The chemical problem at this site on MJ0688, a UPF0146 protein from Methanocaldococcus jannaschii, is that greasy and polar groups sit side by side on loops and neighbouring strands. A nanobody has to cover leucine and methionine side chains without leaving nearby amides and charges buried and unpaired. The structures and binding effects described here are computed rather than measured, so they may be mistaken.

Target sequence: MNVKIIVEFIKKFAEENNCKKIAEIGIGFKFDVARELSKYFDLIAIDINEKAIEKAKLLGLNAYKDDLFNPNISLYKNIDLIYSIRPPRDLQPYILDLSKKVNANLIIRPLLNEMPIKELKLKNYKGEVFYIKEKQI

Starting nanobody: QVQLVESGGGLVQAGGSLRLSCAASGFTFSSRQMGWYRQAPGKQRELVAAIYSGGPTRYADFVEGRFTISRGNAKNTVYLQMNSLSVEDTAVYYCAIETYTEGYDDTYYWGQGTQVTVSS

Computed backbone of the complex, before any changes:
Amino acid sequence: MNVKIIVEFIKKFAEENNCKKIAEIGIGFKFDVARELSKYFDLIAIDINEKAIEKAKLLGLNAYKDDLFNPNISLYKNIDLIYSIRPPRDLQPYILDLSKKVNANLIIRPLLNEMPIKELKLKNYKGEVFYIKEKQI
Amino acid sequence: QVQLVESGGGLVQAGGSLRLSCAASGFTFSSRQMGWYRQAPGKQRELVAAIYSGGPTRYADFVEGRFTISRGNAKNTVYLQMNSLSVEDTAVYYCAIETYTEGYDDTYYWGQGTQVTVSS
């Protein structure tokens, strides 16, 4: 994946949609996107893996453990944008459901050629492919 | 070794049709999502169409209604039927897959591409 292009797309989308608070769901051990975006936004990082959360905190990220199959909705209060990079396929419906419950914009960057839920709109951007949902206003 | 070989490109007049093929080897084809991409001169590579291993398809907005992606699992081949071609469709067309490994070392596999040229 191209980290520079992914950061650029998410930043542009967030600015165009007046997002101030954003969440990365399923951060795992890949922190480069979140570390760059945290320079511009109030960012939280989410994963079920406690070791990933510990590492994220050591790198200066606001990180929280959460299980998206049974999410703690209060963690996402006032989140304007949820984004997820290569989420497991089984998790994608739950990410979409969470975005609806908290009325947040959504960006998924799946594995190449993976198709998230049909409800999301496909966007080509500089060789990367994103799937988006804009929140209801 | 993953290998992807595109064919079926050529010169066609506007309004015409072409059928592209991508022969694949070196992985379990029937279990992989497959995609067609294109790159016009001076432009970035972009997704044209994707097909899920189970059959569902997705198309870029510029394609809807004109192109059809399909797959023949017995032949390890993905196809792109292109109808109502216009000059804006002139590009090199690629098939591609991505292997995911934990970490930042993603591996993209691209074919050499097949040239599609649409004349007015």

Numbering runs sequentially along each chain, without an antibody scheme. Each mutant is compared with the working design, the best variant so far.

Gln33→Leu changes a CDR1 residue that lies against target Asn113 and Glu114 and hydrogen-bonds to Asn113 through its own backbone. The mutant is expected to be a weaker binder and is dropped. It has no reliable pose, though leucine plausibly suits these polar neighbours poorly.

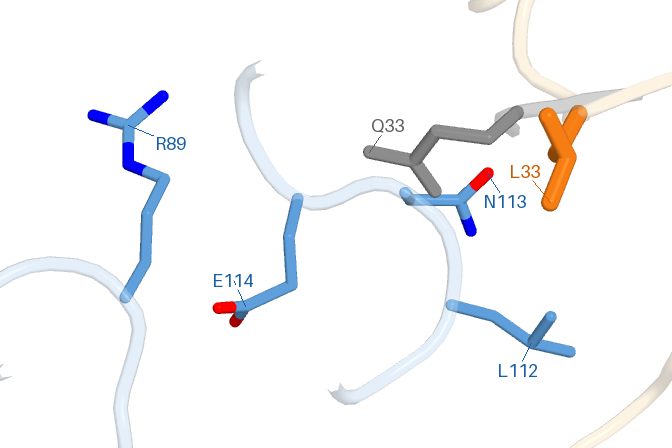
Gln33→Leu, with the old side chain gray, the new one orange, and target Arg89, Leu112, Asn113 and Glu114 blue. Here and below, any dashes link polar atoms that lie close in one sampled model; the description keeps to bonds found in a majority of the models.

Gln33→Thr puts a shorter polar group beside the same two target residues. Again a weaker binder is expected, and glutamine stays. The pose is uncertain here too, but polarity alone does not seem to be enough.

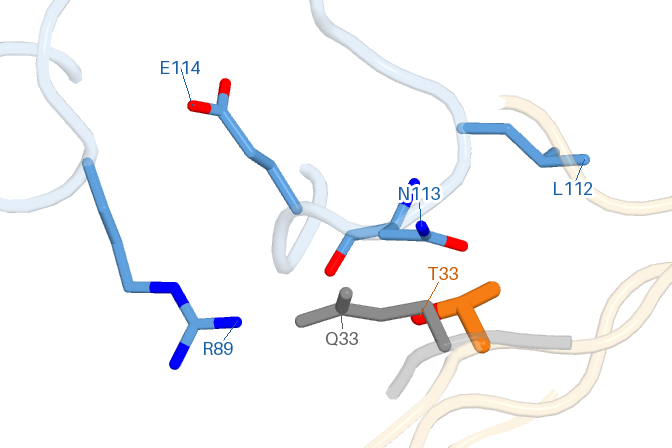
Gln33→Thr with target Arg89, Leu112, Asn113 and Glu114.

Gln33→Ala trims the side chain touching target Asn113 and Glu114 to a methyl. This one is expected to be a stronger binder and becomes the working design. Alanine keeps the Asn113 contacts and gives up Glu114. Binder Tyr52 and Arg58 gain contact with target Pro116, and binder Pro56 with Met115, while binder Tyr37 loses Leu112 and Asn113 and Tyr52 loses its bond to Arg89. Since both larger replacements fare worse, small size probably lets the nanobody settle differently against the loop.

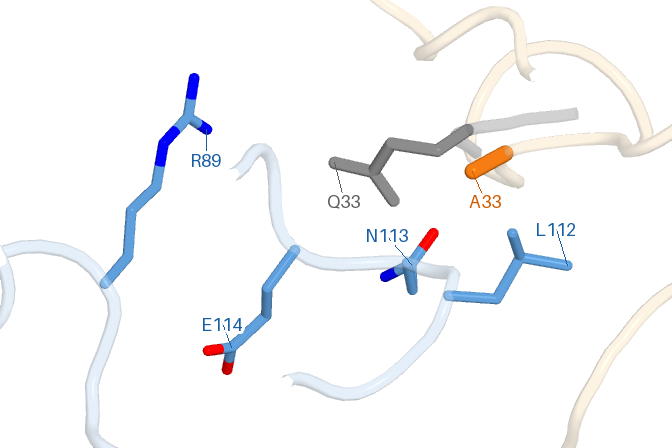
Gln33→Ala with target Arg89, Leu112, Asn113 and Glu114.

Arg32→Leu in CDR1 and Ile97→Met in CDR3 together replace residues that only graze target Asn113 and Leu112, respectively. The result is expected to be a weaker binder, so neither is kept. Both new residues remain peripheral, and binder Asp105 gains salt bridges to target Lys30 and Arg86, so the contacts do not explain the decline.

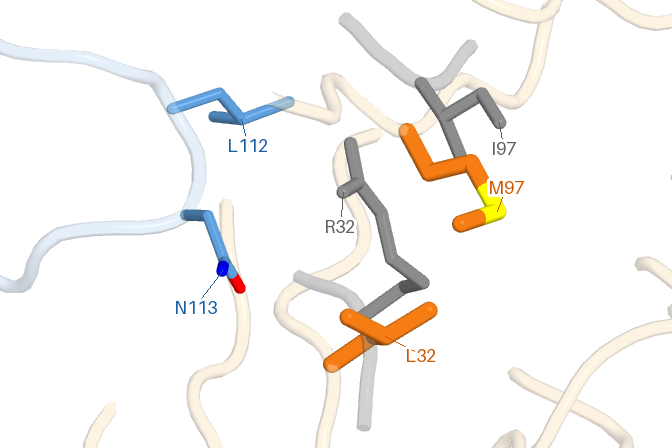
Arg32→Leu and Ile97→Met with target Leu112 and Asn113.

Arg32→Tyr, at the fringe of target Asn113, comes with Pro56→Glu in CDR2, where proline rests on target Met115. The pair is expected to make a stronger binder, and both carry forward. Each keeps its predecessor's contact, while binder Arg58 loses a hydrogen bond to the target Ile117 backbone. Glutamate might suit the charge of nearby target Lys118, but no salt bridge appears and neither mutation can be credited alone.

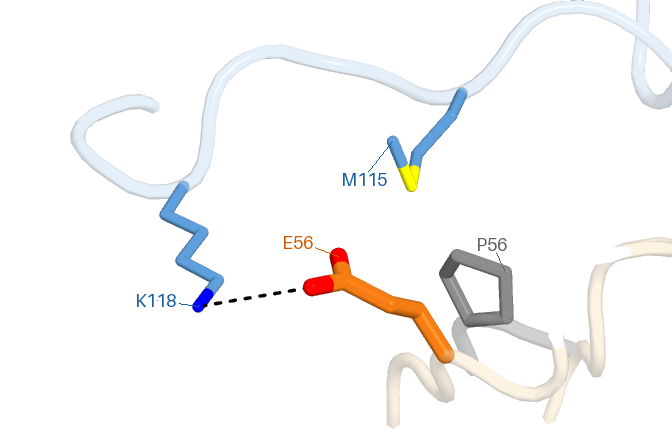
Pro56→Glu with target Met115 and Lys118.

Glu56→Pro, beside target Met115, is combined with Asp106→Glu, which lengthens a CDR3 residue that touches target Leu111 and forms salt bridges with Arg86 and Arg109. A far weaker binder is expected, and the working design stands. No dependable pose emerges; the longer acid may misplace its charge, but the proline could also be responsible.

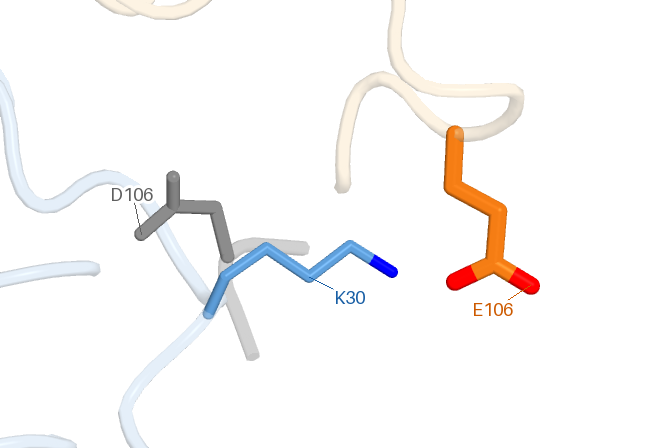
Asp106→Glu with target Lys30, the old binder overlaid on the new pose.

Glu56→Pro, at the Met115 contact, is next paired with Tyr108→Phe, which removes the hydroxyl from a CDR3 residue brushing target Arg109. This mutant is also expected to be a much weaker binder and is discarded. Its placement is too uncertain to interpret, and the two effects cannot be separated.

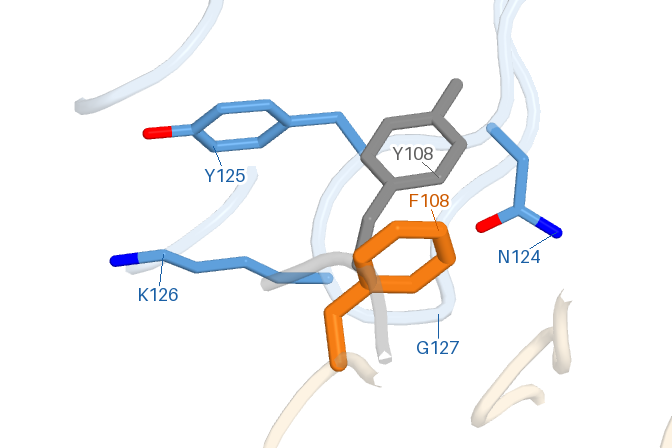
Tyr108→Phe with target Asn124, Tyr125, Lys126 and Gly127, the old binder overlaid on the new pose.

Ile97→His puts a polar ring where isoleucine skims target Leu112. Predicted binding is about the same, so isoleucine stays. Histidine makes no consistent target contact. Binder Glu98 gains a hydrogen bond to the target Asn113 backbone and Tyr108 reaches Leu112, perhaps offset by binder Ala33 leaving Leu112 and Tyr100 leaving Arg86.

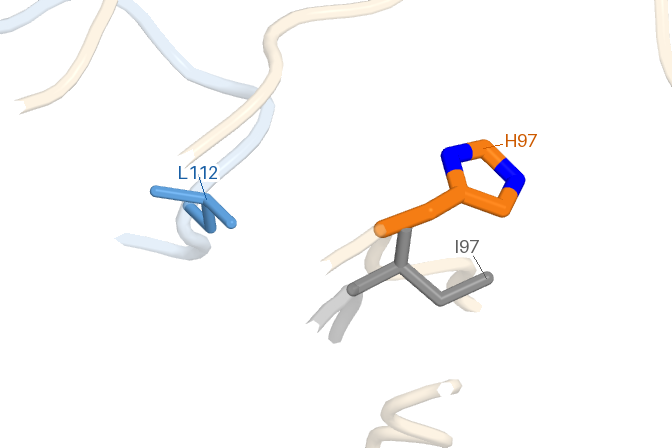
Ile97→His with target Leu112.

Glu56→Pro with Tyr108→Arg alters the contact with target Met115 and puts a positive charge where tyrosine just reaches target Arg109. The expectation is a far weaker binder, and both are dropped. Without a trustworthy pose, charge repulsion is only a guess. All three mutants restoring Pro56 fare badly, which casts suspicion on it, although none tests it alone.

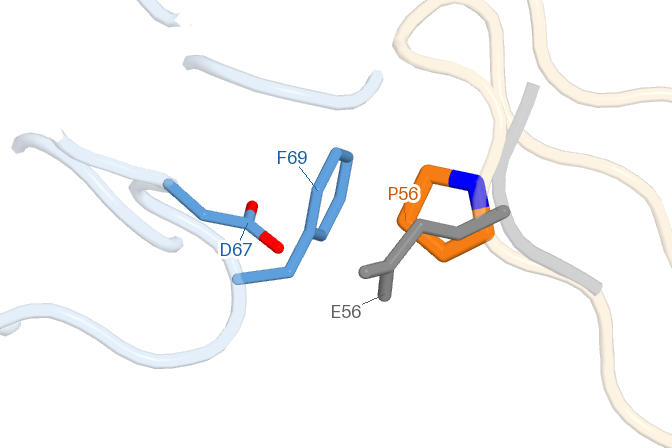
Glu56→Pro with target Asp67 and Phe69, the old binder overlaid on the new pose.

Ile97→Thr keeps the branched shape at the edge of target Leu112 but makes it smaller and more polar. It is expected to be a far stronger binder and becomes the working design. Thr97 itself hardly meets the target, so the benefit is probably indirect. Binder Tyr108 now lies against target Leu112 and hydrogen-bonds to its backbone. Binder Glu98 trades its Leu112 contacts for a bond to the Asn113 backbone, and Tyr100 leaves Arg86. Histidine produces several of these shifts but not the Tyr108 hydrogen bond, making that bond a plausible contributor.

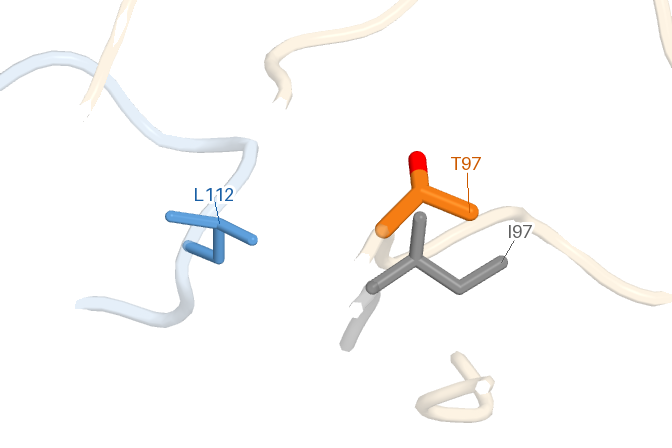
Ile97→Thr with target Leu112.

Arg58→His shortens a CDR2 residue that lies along target Pro116 and Lys118 and hydrogen-bonds to the Pro116 backbone. A much weaker binder is expected, so arginine remains. The mutant cannot be placed reliably; histidine probably lacks the reach to serve that carbonyl.

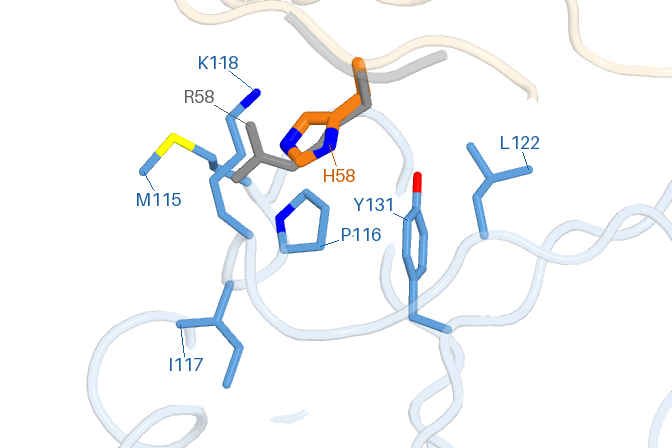
Arg58→His with target Met115, Pro116, Ile117, Lys118, Leu122 and Tyr131.

Tyr108→Val removes the side chain that now covers target Leu111 and Leu112 and bonds to the Leu112 backbone. The mutant is expected to be a far weaker binder and is set aside. Valine touches only Leu112. New contacts elsewhere, including binder Tyr52 with target Asn113 and Glu114, apparently cannot replace the ring and its hydrogen bond.

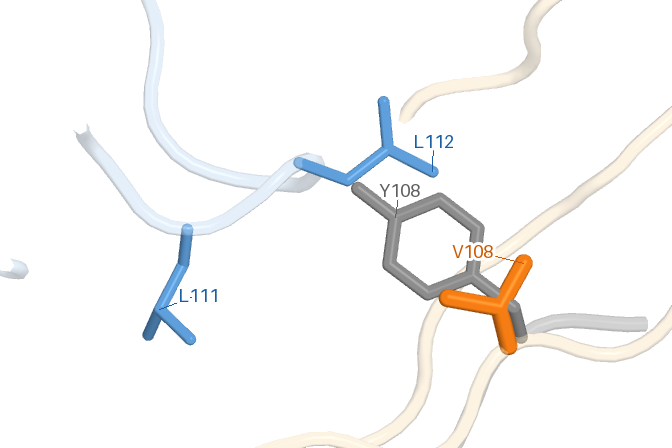
Tyr108→Val with target Leu111 and Leu112.

Tyr52→Phe takes the hydroxyl off a CDR2 ring resting on target Met115 and Pro116. An equally strong binder, or nearly so, is expected, and tyrosine is retained. Phenylalanine keeps both contacts, suggesting that the ring does the work. Elsewhere, binder Glu98 gains hydrogen bonds to target Asn113, while binder Asp61 loses its salt bridge to Lys121.

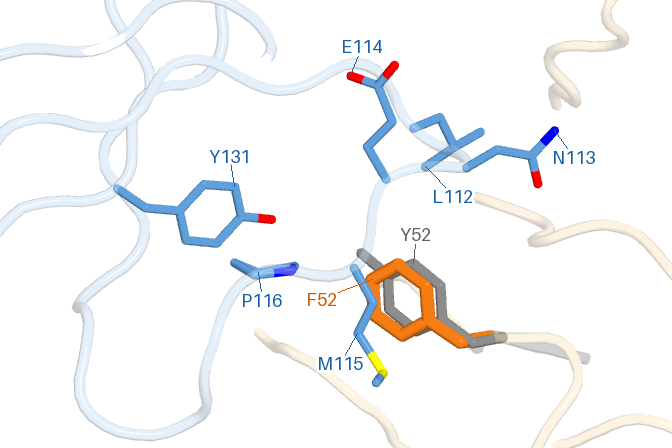
Tyr52→Phe with target Leu112 through Pro116 and Tyr131.

Glu98→Trp replaces a CDR3 acid that touches target Leu111 and bonds to the Asn113 backbone. Expected binding is essentially unchanged, so glutamate stays. Tryptophan sits against target Leu112, possibly exchanging a polar contact for hydrophobic burial. Binder Ala33, Leu47 and Asp106 lose the same packing contacts as in the Val108 mutant, so those losses alone are unlikely to explain valine's poor showing.

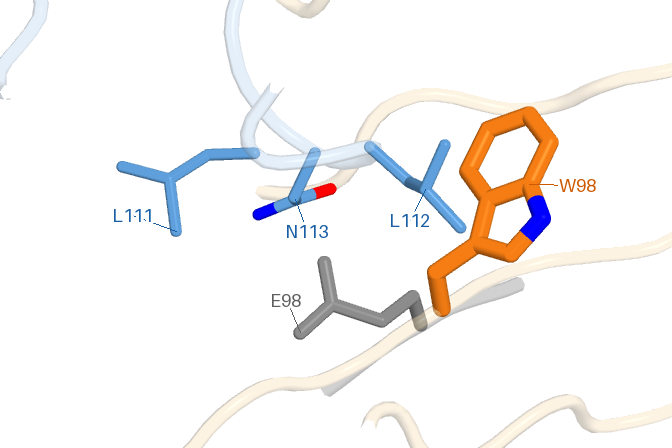
Glu98→Trp with target Leu111, Leu112 and Asn113.

The best design of the series carries Arg32→Tyr, Gln33→Ala, Pro56→Glu and Ile97→Thr. It has a confidently modelled interface and is expected to be a far stronger binder than the start.

Final nanobody: QVQLVESGGGLVQAGGSLRLSCAASGFTFSSYAMGWYRQAPGKQRELVAAIYSGGETRYADFVEGRFTISRGNAKNTVYLQMNSLSVEDTAVYYCATETYTEGYDDTYYWGQGTQVTVSS

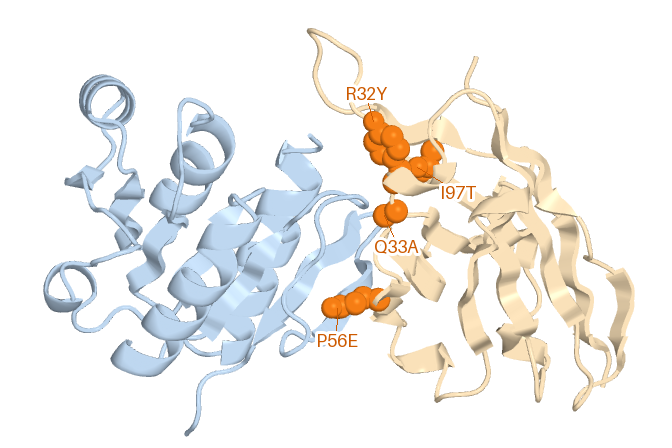
The final complex, with the target pale blue, the binder pale orange and the side chains that differ from the start as orange spheres.

The predictions favor a binder that covers the hydrophobic side chains of the target loop from Leu111 to Pro116 while hydrogen-bonding to its backbone. On the nanobody, that means tyrosine at 108 over the two leucines, an aromatic ring at 52 over Met115 and Pro116, and a long arginine at 58 reaching the Pro116 backbone. Around them, binder Asp106 and Asp61 pair with target Arg86 and Lys121, and framework Leu47 covers target Leu122 and Val129, though none of those three is tested alone.

The predictions also prefer alanine at binder position 33, threonine at 97, and Tyr32 together with Glu56, while 98 accepts glutamate or tryptophan. They argue against larger residues at 33, against shortening 58 to histidine or 108 to valine and, less certainly, against returning proline to 56.